Reshaping a minibinder against a CheY-like protein

A tryptophan on one of the target's helices was the most distinctive residue of this site, with a hydrophobic patch beside it and a strand edge nearby. The target was a CheY-like chemotaxis protein from Massilia, possibly one domain of it, and the binder had 64 residues.

Target sequence: MTKTDNAAKKVILVVEDLPFDAEFTLQALEKFEGSVDVDVARDGWDALVLMKQRHFDLILMDLKMPRMDGFETMILMRGYQLQYDVPLIILTNSDLHTDRERARQLGAVDYVHKSGDLARFRSALQATVEKHMRI

Starting binder: KIRRRESKSLTPEEAIEILAEEMKNMGKEELKTFEKYIKADKDASEGGESIFSAILQIIEKLLQ

Modelled complex:
Amino acid sequence: MTKTDNAAKKVILVVEDLPFDAEFTLQALEKFEGSVDVDVARDGWDALVLMKQRHFDLILMDLKMPRMDGFETMILMRGYQLQYDVPLIILTNSDLHTDRERARQLGAVDYVHKSGDLARFRSALQATVEKHMRI
Amino acid sequence: KIRRRESKSLTPEEAIEILAEEMKNMGKEELKTFEKYIKADKDASEGGESIFSAILQIIEKLLQ
């Protein structure tokens, strides 16, 4: 019992527009029940407004979203100096090395490929969360 | 079950208004840095130009 048992739970922001993708991500995060709360934003606009309103401990964000995609969101996060010291992990189906390099240049610290194999996605996401967030 | 909270979906007009109001609280050097980041990435960007054009117009007005 050396951890601060009364500390507020960590909060993860999930930015994904598709209900299936959001649910798969949340199911993977169930491993951390008791340690995390999750806010869900449906696009970059909603995410930016939430980031102005509260601090997050980890951000999981899709690249392909309507209205405002993940790249545009990261550019505006940088301009507003929002969450700049918070790990941001990209979730994407993209196989393009240029997409991954651009996301890293904009501040992403890791990348999880959304594959058709849900067990592999769950394991990769969980490992990435553990790598970047102390639970 | 982990606790989850869904954000309220905003219209683009509502989102732009909130974000523009936050820019009014930024200092001029912060706004110039913001403008620099957008312009640097716009040169390499694909299809997001109308969003960044709107944001740039707001920044330029605030810097006047």

All structures and effects on binding described here came from prediction, with none measured at the bench. Each candidate was made by mutating the incumbent, the best binder up to that point.

Candidate 1. R3F, R5P and F34L, compared with the starting design, produced much looser predicted binding. No reliable complex emerged. Binder R3 and R5 had paired their backbones with target V38 and V40, while F34 had rested against target L76, G79 and Y80. Proline lacks an amide hydrogen and could have broken the pairing, though the mutations were not separated.

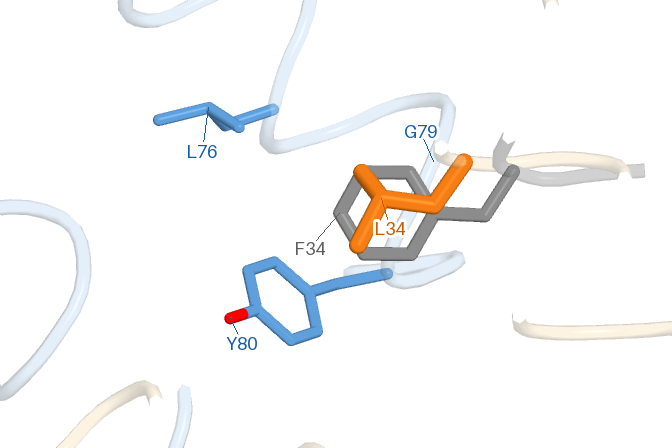
F34L near target L76, G79 and Y80, with the old side chain gray, the new one orange and target residues blue. Only one of the repeated predictions is pictured each time, with dashes for its possible hydrogen bonds; the text follows the consensus of the predictions, so the two can differ.

Candidate 2. The A15F, L19W and F52Q variant was built from the incumbent and was predicted to be far weaker. It too found no dependable placement. Binder A15 and L19 had met target W45, and F52 had covered target E72, I75 and L76. Crowding the tryptophan and putting an amide on a greasy surface were both plausible costs.

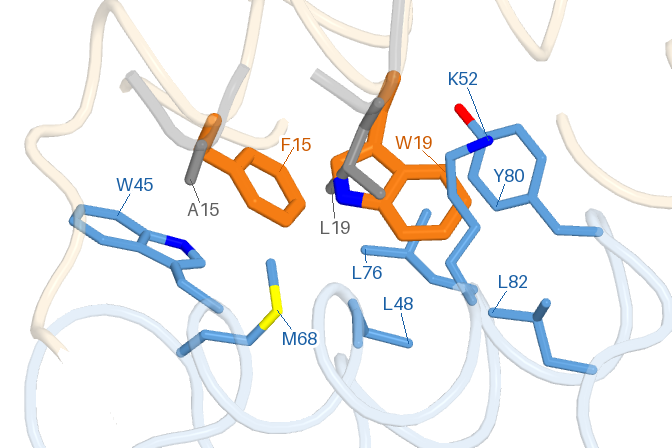
L19W and A15F with target W45, L48, K52, M68, L76, Y80 and L82.

Candidate 3. Benchmarked against the incumbent, I51N ranked higher for predicted binding. In the binder's third helix, asparagine kept the isoleucine's contacts with target W45 and M68 and added hydrogen bonds to target E72 and the R67 backbone. A polar group apparently suited this border of the hydrophobic patch. Binder P12 also came against W45, and I51N was carried forward.

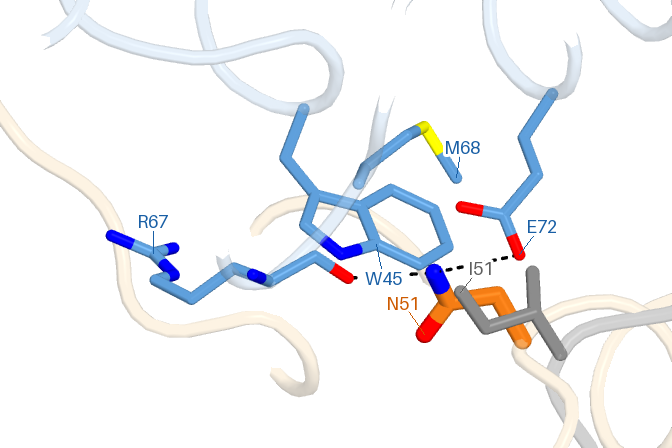
I51N among target W45, R67, M68 and E72.

Candidate 4. Here S7A and L10Y raised predicted binding. Both lay in the loop after the binder's strand. Alanine kept the backbone pairing with target V40 and the contact with A41, but gave up serine's additional hydrogen bond and its contact with target L50. Tyrosine, like leucine, touched target V49 and bonded through its backbone to D46 and R67. The contacts did not explain the gain, and both mutations joined the incumbent.

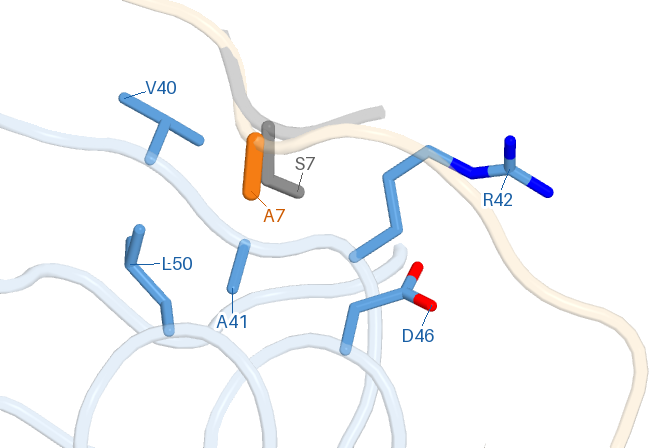
S7A near target V40, A41, R42, D46 and L50.

Candidate 5. L19V and I38E produced much looser predicted binding than the incumbent, with no trustworthy complex. Binder L19 had spanned target W45, L48 and Y80, and I38 had lain against target L76 in the starting design. Valine has less reach, and glutamate is costly to bury, so either could have been responsible.

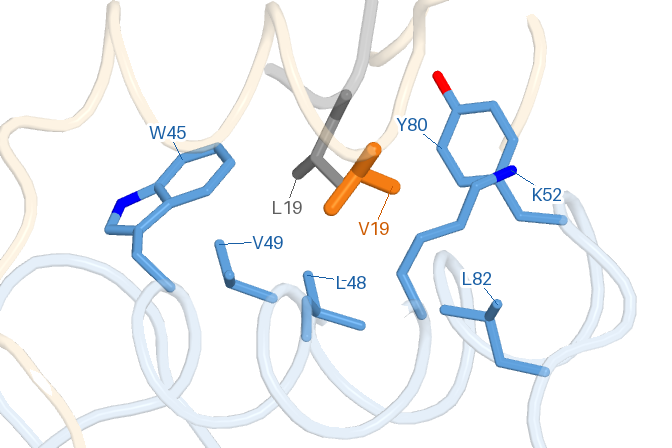
L19V facing target W45, L48, V49, K52, Y80 and L82.

Candidate 6. The K1M and I16A variant was predicted to be neither stronger nor weaker than the incumbent, which stayed. The binder's first residue bonded to target E33 through its backbone, which methionine did equally well. Alanine at 16 still touched target W45, suggesting that this first-helix position needed little bulk.

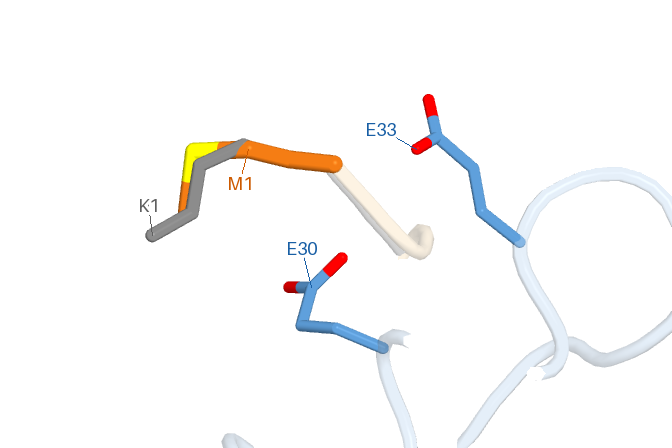
K1M beside target E30 and E33.

Candidate 7. Benchmarked against the incumbent, E6D ranked about equally for predicted binding and was not kept. Glutamate on the binder's strand had leaned on target V40, whereas the shorter aspartate only grazed it. That side-chain contact seemed to matter little.

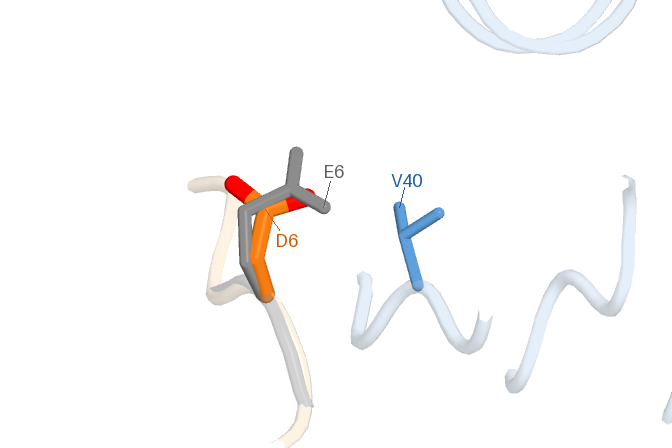
E6D beside target V40.

Candidate 8. Here A7L sharply lowered predicted binding. Leucine reached target L50 but lost the backbone pairing with V40 and the contact with A41, while binder R5 came away from target D39. The larger side chain probably pushed the end of the strand out of place. Serine and alanine had both been small enough to allow the pairing.

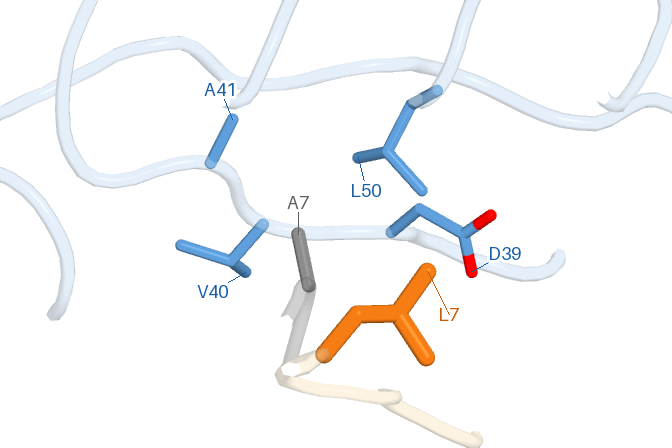
A7L with target D39, V40, A41 and L50.

Candidate 9. R3K and L19N, compared with the incumbent, produced much looser predicted binding. Lysine kept the backbone pairing with target V38 but lost arginine's salt bridge to target D37. Asparagine at 19 retained target Y80 but no longer reached W45 or L48. Withdrawing a hydrophobic side chain from the patch looked the likelier cause.

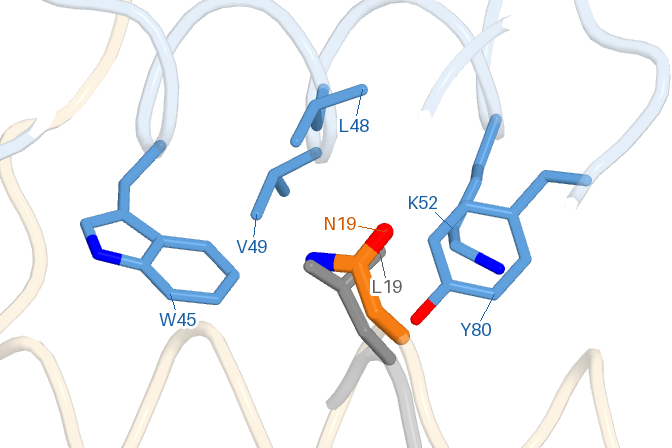
L19N facing target W45, L48, V49, K52 and Y80.

Candidate 10. The I2V, A15I and I55V variant was modelled as a far weaker binder than the incumbent. Valine at 2 lost target L29, while binder positions 15 and 55 still touched target W45 and L76, respectively. Binder P12 left W45, and L19 left target L48. The bulkier residue at 15 may have levered the first helix away, but the two shortened side chains could also have contributed.

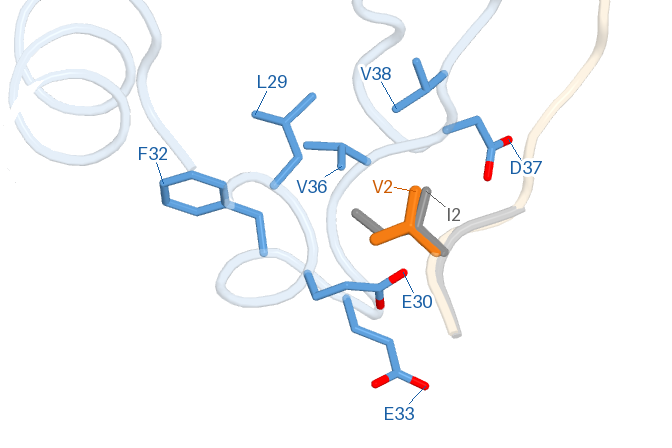
I2V among target L29, E30, F32, E33, V36, D37 and V38.

Candidate 11. Set against the incumbent, A44V ranked about level for predicted binding and was dropped. Valine in this binder loop made fuller contact with target R102, which alanine had only brushed. Extra hydrophobic surface against a flexible, charged side chain apparently offered little.

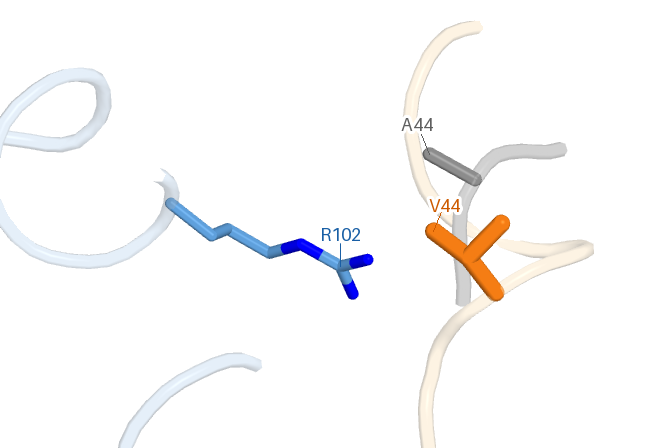
A44V beside target R102.

Candidate 12. Here I2P, S9N and Y10L lowered predicted binding. Proline kept the isoleucine's nonpolar contacts but, lacking an amide hydrogen, lost the backbone bond to target E30. Position 9 remained marginal to target R42 and D46, and leucine at 10 made the same contacts as tyrosine. The missing bond was a plausible cause, although the combination also undid an earlier accepted mutation.

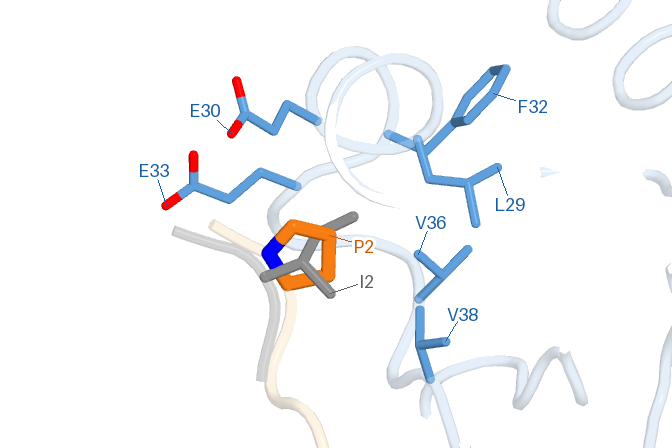
I2P among target L29, E30, F32, E33, V36 and V38.

Candidate 13. L19W alone produced much looser predicted binding than the incumbent. Tryptophan still touched target W45, L48 and Y80, and extended to K52, M68 and L76. Touching more of the target was therefore no guarantee of a better fit. The rigid ring was probably too large for a space that leucine filled comfortably.

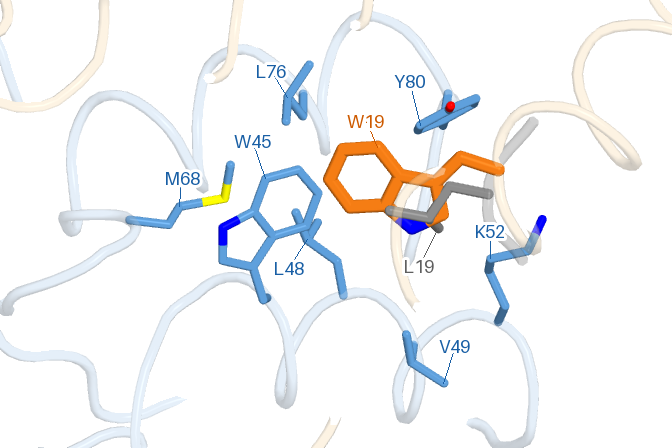
L19W among target W45, L48, V49, K52, M68, L76 and Y80.

Candidate 14. The R3K, Y37L and E46P variant was built from the incumbent and was predicted to be the stronger binder. Lysine again gave up the salt bridge to target D37, leucine took over tyrosine's contact with target R78, and loop position 46 had no lasting target contact before or after. Elsewhere, binder E6 paired with target R42, L19 gained V49 while losing its backbone bond to Y80, and E22 reached L82. Proline may have stiffened the loop, but no single mutation could be credited. All three were carried forward, and this tolerance of R3K pointed to L19N as the trouble in candidate 9.

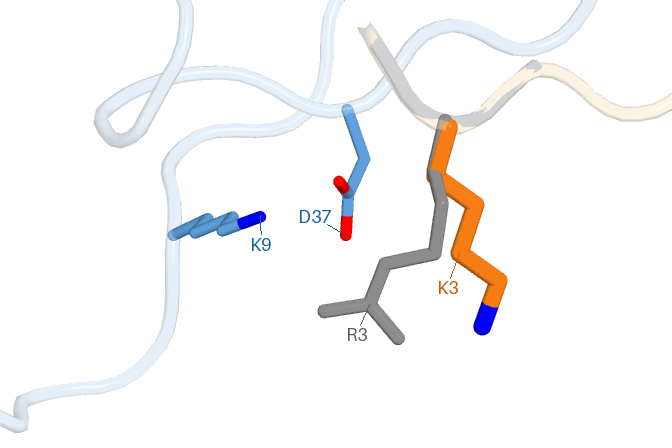
R3K with target K9 and D37.

Candidate 15. Benchmarked against the new incumbent, E6Y ranked about equally for predicted binding and was set aside. Tyrosine kept the contact with target V40 but lost the salt bridge to R42, while binder R4 gained one with target E30. As with aspartate, this strand position seemed undemanding.

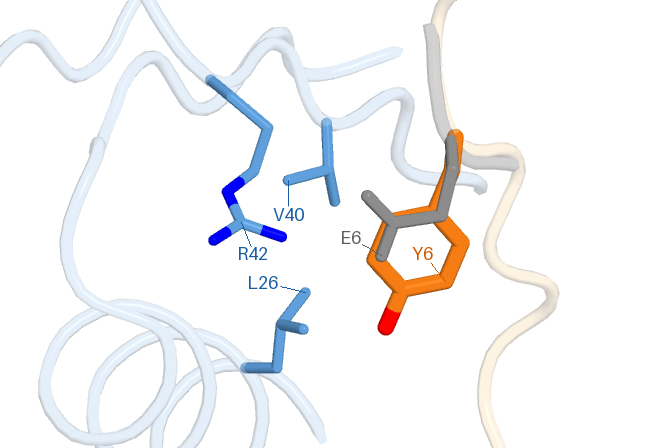
E6Y near target L26, V40 and R42.

Candidate 16. Here N51D kept predicted binding steady, and the incumbent stood. Aspartate stayed against target W45 but lost the hydrogen bonds to E72 and the R67 backbone. Those bonds were thus unlikely to be the whole explanation for candidate 3. A small polar residue may simply have fitted here better than isoleucine.

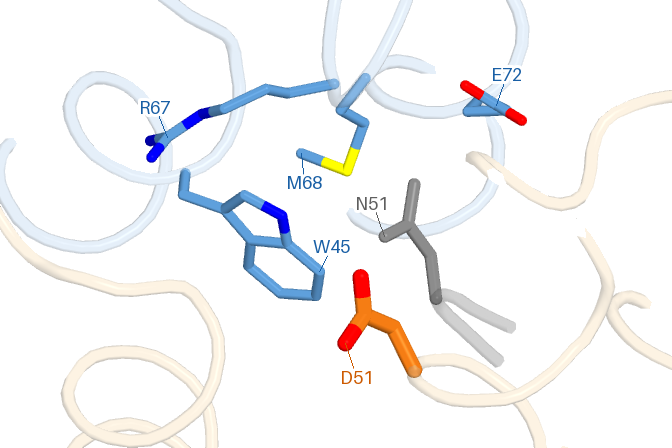
N51D among target W45, R67, M68 and E72.

Candidate 17. E6I, A15Y and D41N produced much looser predicted binding than the incumbent. Isoleucine lost the salt bridge to target R42, and asparagine reduced the one with target R102 to a hydrogen bond. Tyrosine at 15 added contacts with target D46 and V49, but binder L19 lost target L48 and V49, and I18 lost K52. This again suggested that bulk at 15 displaced the helix, although D41N remained a suspect.

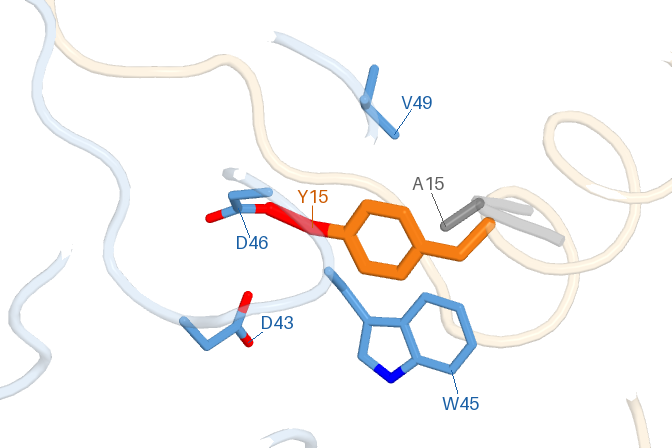
A15Y with target D43, W45, D46 and V49.

Candidate 18. The K1H, P12Y and L19E variant was predicted to be weaker than the incumbent. Histidine made a backbone bond to target E33, and tyrosine, like proline, touched target W45. Glutamate at 19 hydrogen-bonded to target Y80 and formed a salt bridge with K52, but lost L48 and V49, while binder E22 lost its own bridge to K52. The new polar contacts may have only partly repaid the loss of leucine.

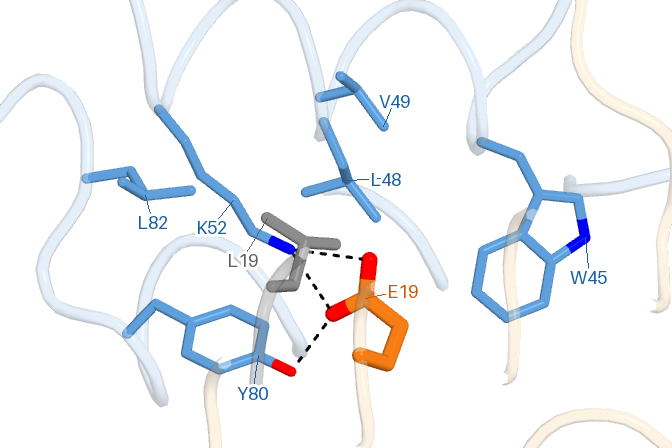
L19E facing target W45, L48, V49, K52, Y80 and L82.

The best design overall was candidate 14, carrying R3K, S7A, L10Y, Y37L, E46P and I51N. Its predicted binding was far better than that of the start, and its interface was modelled with confidence.

Final binder: KIKRREAKSYTPEEAIEILAEEMKNMGKEELKTFEKLIKADKDASPGGESNFSAILQIIEKLLQ

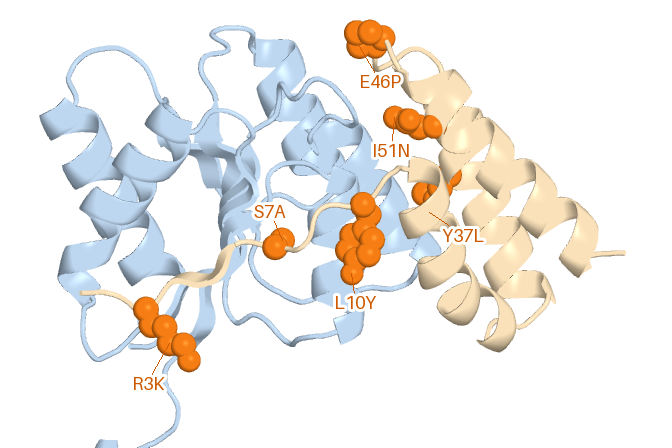
The final complex, with the target pale blue, the binder pale orange and side chains that differ from the start shown as orange spheres.

The predictions favored a binder that held two parts of this target. Along the strand edge, binder positions 3, 5 and 7 paired their backbones with target V38 and V40, and I2 bonded to target E30. Position 7 needed a small side chain, while positions 1 and 6 were permissive. Prolines at 2 and 5 appeared only in poorer combinations.

On the helical face, the predictions favored leucine at binder position 19, set among target W45, L48, V49 and Y80. Tryptophan there was harmful on its own, and every candidate with a smaller or polar replacement also fell back. Alanine at 15 and a small polar residue at 51 were preferred beside target W45. Binder F34, F52 and I55 covered the surface around target L76 and looked worth keeping hydrophobic, although none was tested alone. The main things to avoid were bulk at 7, 15 or 19, and giving up backbone pairing or snug hydrophobic contact for extra contacts elsewhere.